# Substitutions in a nanobody designed against an archaeal PqqD family protein

Target, a PqqD family protein from Archaea: MLLKREDEKIIIRRGMVGNDMDGTPLLINGRGEAYRVNDTAVSLWNMCNGITFEDLYLEVLRISSGDEDDVRKSLEKMVKQFHKISVVEMKEMGRGNGGPSADRRPGMQT

Starting nanobody, numbered sequentially along the chain: QVQLQESGGGLVQPGGSLRLSCAASGFSFLFDDMYWVRQAPEKGLEWVSTITGLRGTTYYKDSVKGRFTVSRDNAKNTLYLQMNSLKPEDAAQYYCAKDPFIEPASEPPSLSRGQGTQVTVSS

Modelled complex:
């Protein structure tokens, strides 16, 4: 939808971080499902602290060796992966960004 | 469908130099930690160097520090290992490798690596 930016979402980490027996980091979702990750994934997950995608992109661009297009594409994939495995939640931001109003859906319990 | 292909190996004299390349496809290169590992006859697989995703931080096995340089070109999806001051003990099959960014812990760990490229150091 061309107006989706007016309903920009925030990305909020869910679950917790742990380690397996050999010290490999784990992200563990609210259902107890564990995923082995690298240190970059843990760092990116910790940045999902109620942040918009654009602010996440700017922060990652600032600290990464990647170019603008690579960072954006890689983060889009990452957020989709994190959402698919339920280690982030996406909530609607308020209508305060100046766009037309859209229906607000009730948020999921956190 | 991860594909990693090493090249640039060959025969050099002690003190010589080689530059290894690893062409990557089938995954998002930027956030993955990339490794160089090597295997000499009668030895197991040995870690040589790491370059992280995100920040591009580099780490080296002590015996190669100062002689080897790992780098990445994200625009070309290519990992490099510049090897200078080569010694006979550096002779090995060299592999590039990656850990998955994310994988289910209920499944066995996976490691992607290529076919390798041979480095031979002899007088």
């Amino acid at each position: 939808m061309l107006l989706k930016r007016e309903d920009e979402k925030i990305i909020i980490r869910r679950g917790m971080v742990g380690n397996d027996m050999d010290g490999t980091p784990l992200l563990i979702n609210g259902r107890g499902e564990a995923y082995r990750v690298n240190d970059t994934a843990v760092s990116l997950w910790n940045m999902c602290n109620g942040i918009t995608f654009e602010d996440l992109y700017l922060e990652v661009l600032r600290i990464s060796s990647g170019d603008e297009d690579d960072v954006r594409k890689s983060l889009e994939k990452m957020v989709k992966q994190f959402h698919k495995i339920s280690v982030v939640e996406m909530k609607e931001m308020g209508r305060g960004n100046g766009g037309p109003s859209a229906d607000r859906r009730p948020g999921m319990q956190t | 469908q991860v594909q990693l292909q090493e090249s640039g190996g060959g025969l050099v004299q002690p003190g010589g130099s080689l530059r290894l390349s690893c062409a990557a496809s089938g995954f998002s290169f930027l956030f993955d930690d990339m490794y160089w590992v090597r295997q000499a006859p009668e030895k197991g697989l040995e870690w040589v160097s790491t370059i992280t995703g995100l920040r591009g931080t580099t780490y080296y096995k002590d015996s190669v520090k100062g002689r080897f340089t790992v780098s990445r070109d994200n625009a070309k999806n290519t990992l490099y290992l510049q090897m200078n001051s080569l010694k006979p003990e550096d002779a090995a099959q060299y592999y590039c490798a990656k850990d998955p960014f994310i994988e289910p812990a209920s499944e066995p760990p996976s490691l992607s690596r290529g076919q390798g490229t041979q480095v031979t150091v002899s007088s």

All structures were modelled, so every effect on binding should be read as a prediction.

## 1. Position 101

Changing F to V at position 101, in the binder's CDR3, was predicted to be advantageous. The phenylalanine had rested against target T40, A41, L44, M78 and F82. Valine reached only target N38 and M78, while keeping the backbone hydrogen bond with N38. The smaller residue may have eased crowding, although the contacts alone did not explain the gain. This mutant became the running best.

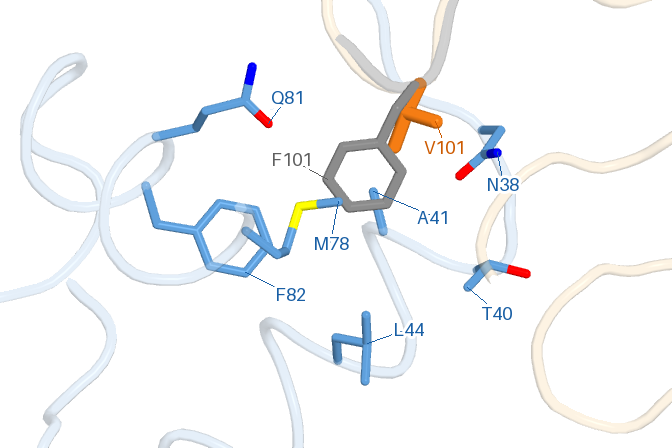
F to V at position 101, with the old side chain in gray, the new in orange, and target residues including N38, M78 and F82 in blue. The close-ups each come from a single predicted structure, whose polar contacts are dashed; a bond that most other predictions lack is treated as absent in the text.

## 2. Position 33

With D to N at position 33, in CDR1, the nanobody was predicted to bind worse. The aspartate had lain against target N38 and hydrogen-bonded to T40 and the backbone of D39, despite the latter's like charge. Asparagine only grazed N38 and D39, and binder G53 lost its bond to target T40. The carboxylate's hydrogen bonds probably outweighed the repulsion. D33 was retained.

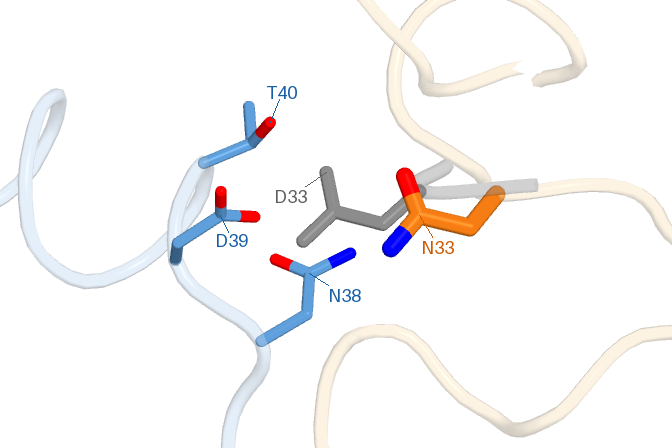
D to N at position 33, beside target N38, D39 and T40.

## 3. Position 53

The CDR2 substitution G to A at position 53 was predicted to be tolerated, with essentially no change. Glycine's backbone hydrogen bond to target T40 gave way to packing against the same residue, and binder N74 lost a bond to target S65. These effects apparently balanced, and the substitution was not adopted.

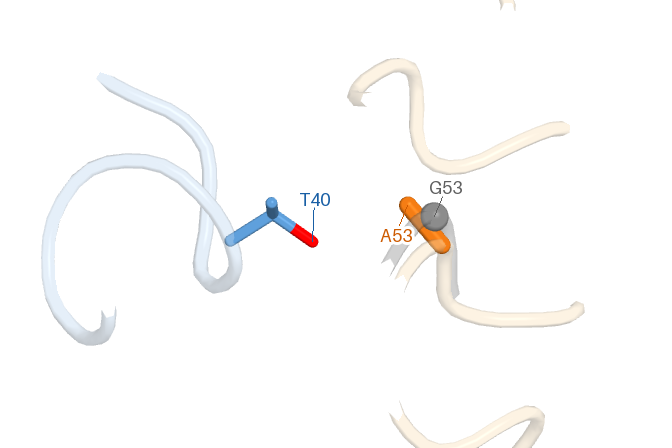
G to A at position 53, beside target T40.

## 4. Positions 28, 31, 54 and 105

A mutant combining S to M at position 28, F to I at position 31, L to K at position 54 and A to F at position 105 was predicted to bind far worse. Binder F31 had sat among target T40, L44, V60, S74, L75 and M78, whereas isoleucine made no lasting contact. K54 gave up leucine's packing against target T40, L44 and I63, and M28 lost a hydrogen bond to target D70.

Although F105 touched more of the target, the pose shifted. Loss of hydrophobic anchoring was a plausible cause, but no single substitution could be blamed. None was kept.

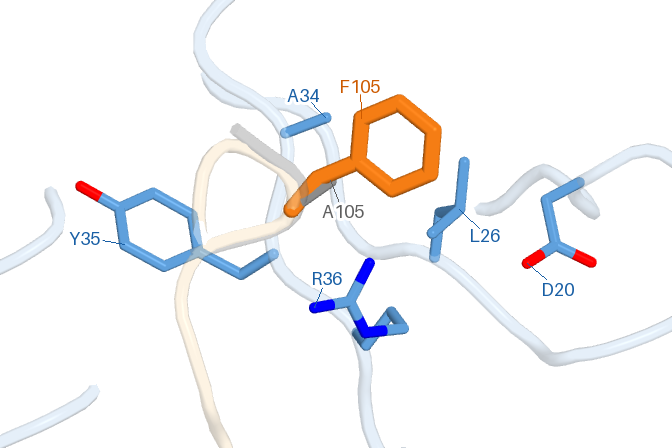
A to F at position 105, with target D20, L26, A34, Y35 and R36.

## 5. Position 106

Predicted binding stayed about the same after S to D at position 106. This CDR3 serine had only brushed target A34, and aspartate found no stable partner, so the new charge probably had little to act on. The running best was unchanged.

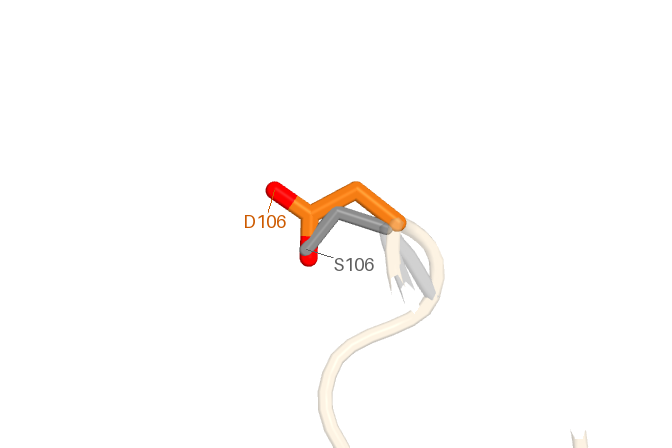
S to D at position 106, with no target residue near enough to be drawn.

## 6. Positions 32 and 110

Together, D to Y at position 32 and S to T at position 110 were predicted to be damaging. Binder residue 32 skimmed target N38 both before and after, and neither residue at 110 engaged the target. The contacts did not account for the loss, and the pair was set aside.

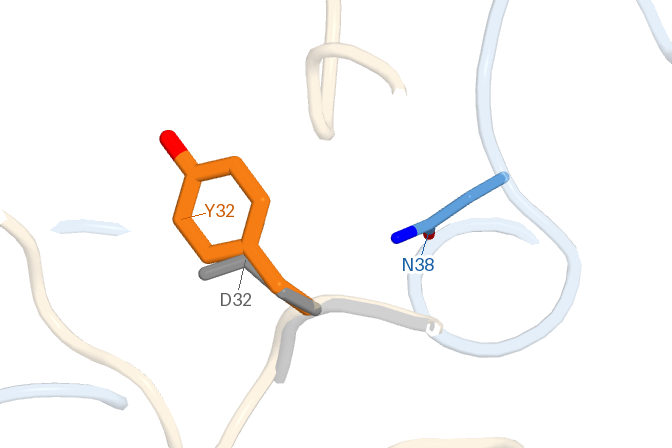
D to Y at position 32, beside target N38.

## 7. Positions 33 and 55

Pairing D to N at position 33 with R to E at position 55 was predicted to be severely damaging. The hydrogen bonds of binder D33 disappeared again, as did those from binder G53 to target T40 and binder N74 to target S65. Either residue at 55 made only glancing contact near target I63. The loss exceeded that of N33 alone, suggesting an added cost from the charge reversal, though not one its contacts explained. Both were discarded.

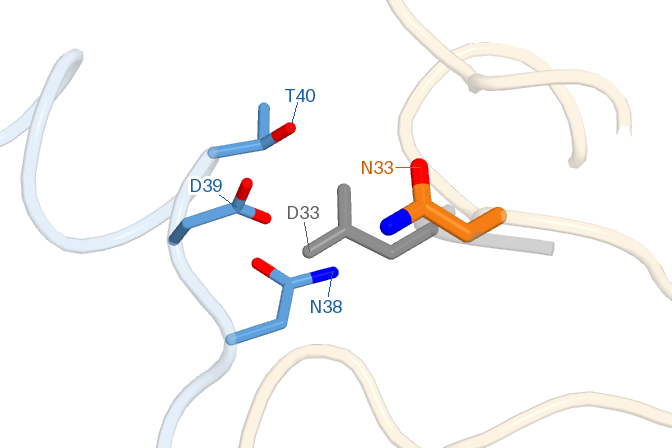
D to N at position 33, with target N38, D39 and T40.

## 8. Positions 28, 33, 55 and 101

The mutant carrying S to T at position 28, D to N at position 33, R to E at position 55 and V to F at position 101 was predicted to bind worse. T28 exchanged a hydrogen bond with target D70 for packing on S74, E55 leaned on target I63, and F101 recovered its original hydrophobic contacts. N33, however, again lacked the aspartate's hydrogen bonds. The result agreed with the earlier single substitutions favoring D33 and V101, and the running best stood.

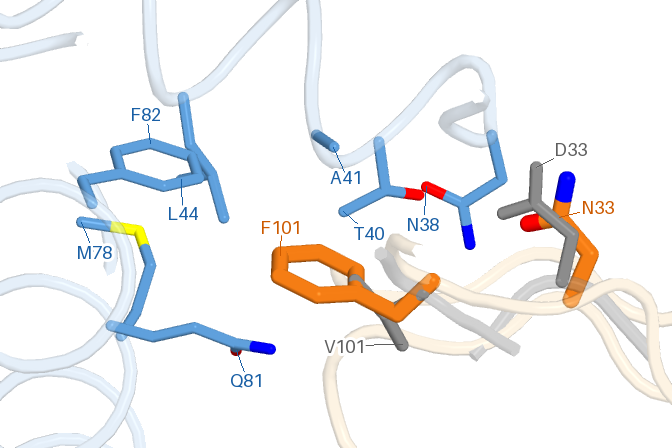
V to F at position 101 and D to N at position 33, with target residues including N38, T40, M78 and F82.

## 9. Position 33

On its own, D to K at position 33 was predicted to be damaging. Lysine might have been expected to pair with target D39, but it formed no salt bridge and scarcely reached N38. Binder G53 also lost its bond to target T40, and binder L54 left target L44. The site seemed to suit a short hydrogen-bond acceptor better than a long cation, and D33 stayed.

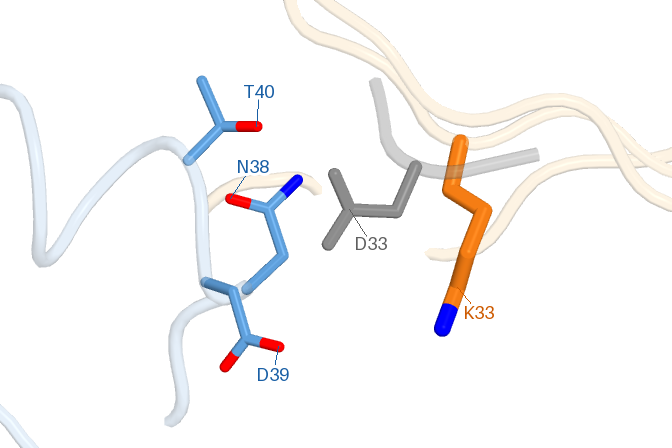
D to K at position 33, with target N38, D39 and T40.

## 10. Positions 28, 30, 33 and 109

For S to I at position 28, L to I at position 30, D to N at position 33 and P to R at position 109, the prediction was worse binding. Binder residues 28 and 30 both lost contact with target D70, while N33 bonded to target D39 but no longer to T40. Proline had simply packed on target R36; arginine added a salt bridge to target D22 and a bond to T24, but brought like charge near R36. The new interactions apparently failed to offset the losses, and the mutant was dropped.

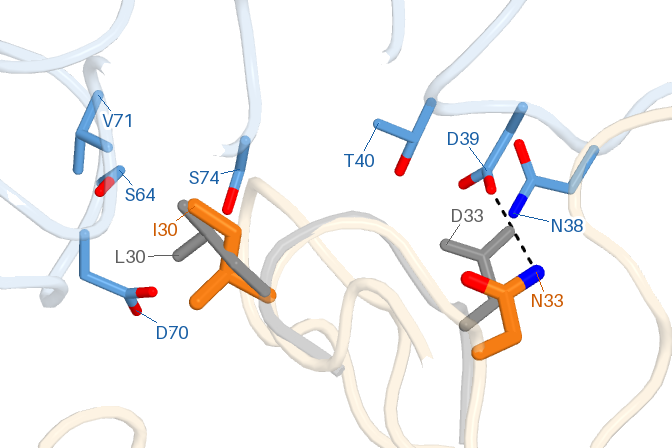
L to I at position 30 and D to N at position 33, with target residues including D39, T40, V71 and S74.

## 11. Position 105

Introducing A to D at position 105 was predicted to be tolerated, without a clear gain. Aspartate preserved the backbone hydrogen bonds to target A34 and R36, and added a salt bridge to R36 and packing on L26. It also approached target D20, whose repulsion may have cancelled the benefit. Alanine remained in the running best.

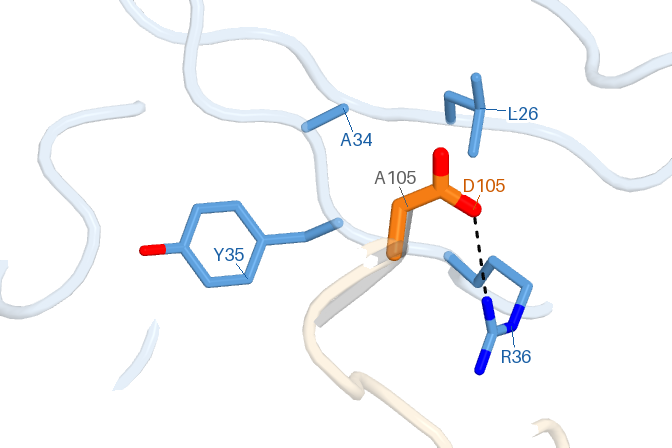
A to D at position 105, with target L26, A34, Y35 and R36.

## 12. Positions 31, 101, 102 and 109

With F to M at position 31, V to P at position 101, I to L at position 102 and P to I at position 109, the nanobody was predicted to bind much worse. Methionine kept contact with target L44, S74 and L75 but lost T40, V60 and M78. The CDR3 contacts changed less: P101 stopped packing on target N38, L102 traded target M78 for I85, and I109 still met target R36. Poorer filling of the F31 site was a reasonable suspect, though it was not isolated. All four were rejected.

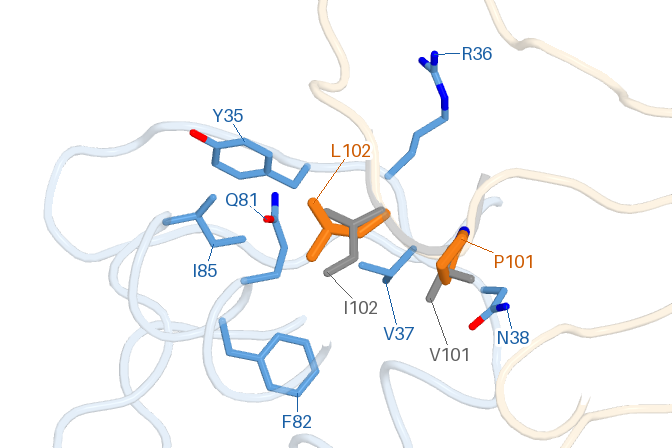
I to L at position 102 and V to P at position 101, with target residues including Y35, V37, N38 and F82.

## 13. Positions 29, 99, 110 and 111

A mutant combining F to I at position 29, D to E at position 99, S to T at position 110 and L to A at position 111 was predicted to bind better. None of these residues held a persistent target contact before or after. Elsewhere, binder L54 gained packing on target S64, while binder D33 lost both its hydrogen bonds and its closeness to the charge of target D39. An indirect effect on loop shape was possible, but the contacts offered no clear explanation. All four substitutions entered the running best.

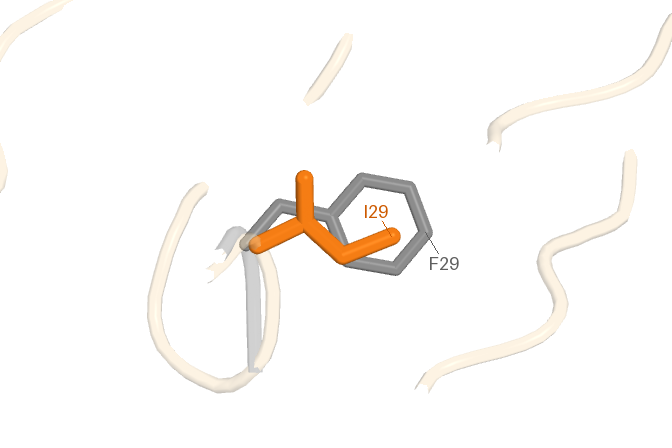
F to I at position 29, with no target residue near enough to be drawn.

## 14. Positions 32 and 33

On this background, D to Y at position 32 with D to N at position 33 was predicted to be strongly damaging. Both positions only grazed target N38, before and after. The losses lay elsewhere: binder S28, F31 and G53 parted from target D70, V60 and T40, respectively. One or both aspartates may therefore have helped position the loops. The pair was not carried forward.

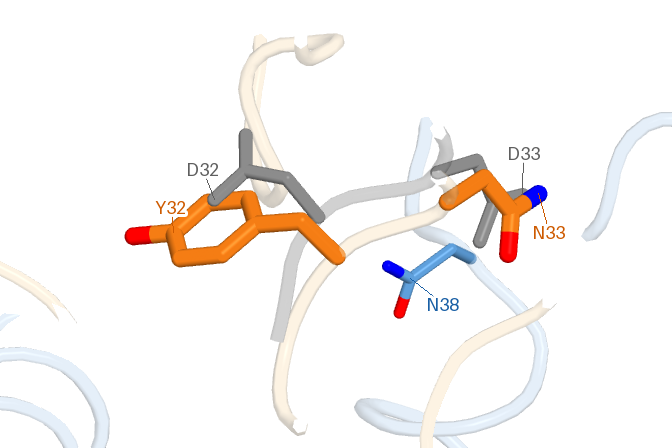
D to Y at position 32 and D to N at position 33, beside target N38.

## 15. Positions 31 and 101

Combining F to L at position 31 with V to T at position 101 gave a mutant predicted to bind far worse. Leucine retained only target S74 and M78 from the ring's broad contact surface, and the backbone bond from position 31 to target N38 vanished. Threonine reproduced valine's contacts. This pointed toward position 31, although a hydroxyl beside target M78 could also have been costly. Neither substitution was kept.

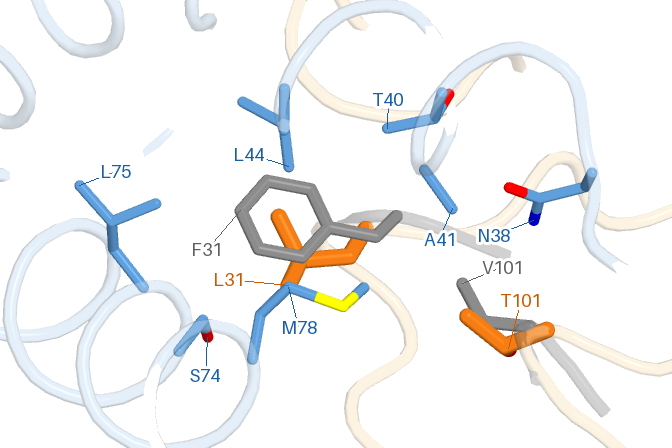
F to L at position 31 and V to T at position 101, with target residues including N38, L44, S74 and M78.

## 16. Positions 32 and 53

Together, D to Y at position 32 and G to A at position 53 were predicted to be advantageous. Tyrosine settled against target N38, which aspartate had only brushed, and alanine replaced glycine's hydrogen bond to target T40 with packing. Binder L54, R55 and framework R72 gained hydrogen bonds to target S65, perhaps outweighing contacts lost with target V60, S64 and D70.

Earlier, A53 alone had been neutral and Y32 had appeared in poorer mutants, so the benefit probably depended on their pairing or on the background. This mutant became the running best.

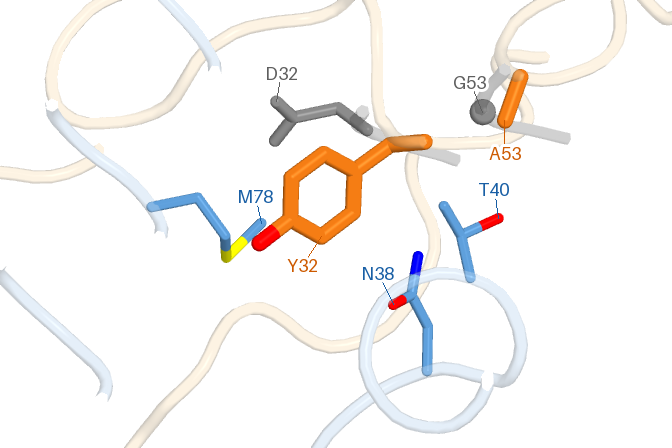
D to Y at position 32 and G to A at position 53, with target N38, T40 and M78.

## 17. Positions 30, 32, 55 and 109

The combination of L to E at position 30, Y to F at position 32, R to I at position 55 and P to M at position 109 was predicted to be severely damaging. The original residues had packed on target V71, N38, I63 and R36, respectively. The mutant could not be placed reliably on the target, so its contacts were unknown. Introducing a carboxylate near hydrophobic V71 and acidic D70 of the target may have contributed, but this remained speculation. The mutant was discarded.

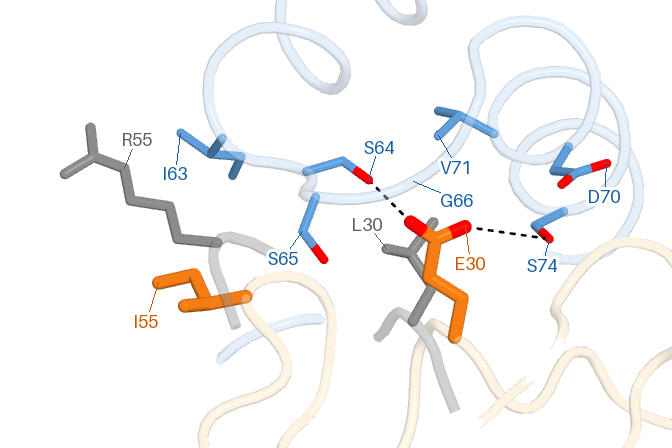
L to E at position 30 and R to I at position 55, with target residues including I63, S65, D70 and V71.

## The final design and what the target favored

Mutant 16 was the best overall, with a confidently modelled interface, and was predicted to bind far better than the starting nanobody. It carried I29, Y32, A53, E99, V101, T110 and A111.

Final sequence: QVQLQESGGGLVQPGGSLRLSCAASGFSILFYDMYWVRQAPEKGLEWVSTITALRGTTYYKDSVKGRFTVSRDNAKNTLYLQMNSLKPEDAAQYYCAKEPVIEPASEPPTASRGQGTQVTVSS

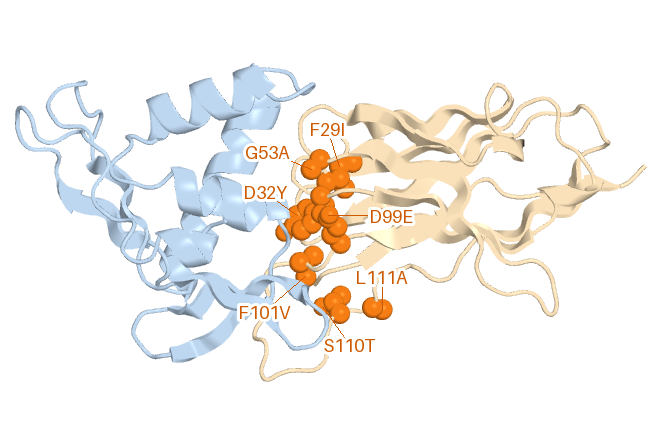
The final complex, with the target in pale blue, the binder in pale orange, and side chains differing from the start as orange spheres.

The predictions favored hydrophobic anchors against the target's helices. Binder F31 occupied the patch around target L44, L75 and M78, supported by L30 on target V71, L54 on target T40 and I63, and I102 on target M78 and F82. Every mutant lacking the F31 ring was predicted to bind far worse, although each carried other substitutions. Bulk was not always favored, since valine surpassed phenylalanine at position 101.

Backbone hydrogen bonds flanked these anchors. Binder residues 103 to 105 followed the target strand from A34 to R36, where acidic E103 added a salt bridge, and binder residues 54 and 55 bonded to target S65 and I63. Tyrosine at 32 and a small alanine at 53 were favored as a pair, against target N38 and T40.

The predictions argued for keeping aspartate at binder position 33 and against asparagine or lysine there, while extra acids at 105 or 106 brought no benefit. Less certainly, because they were tried only in combinations, aliphatic or methionine side chains at 31, charges at 30 or 54, and glutamate at 55 were best avoided.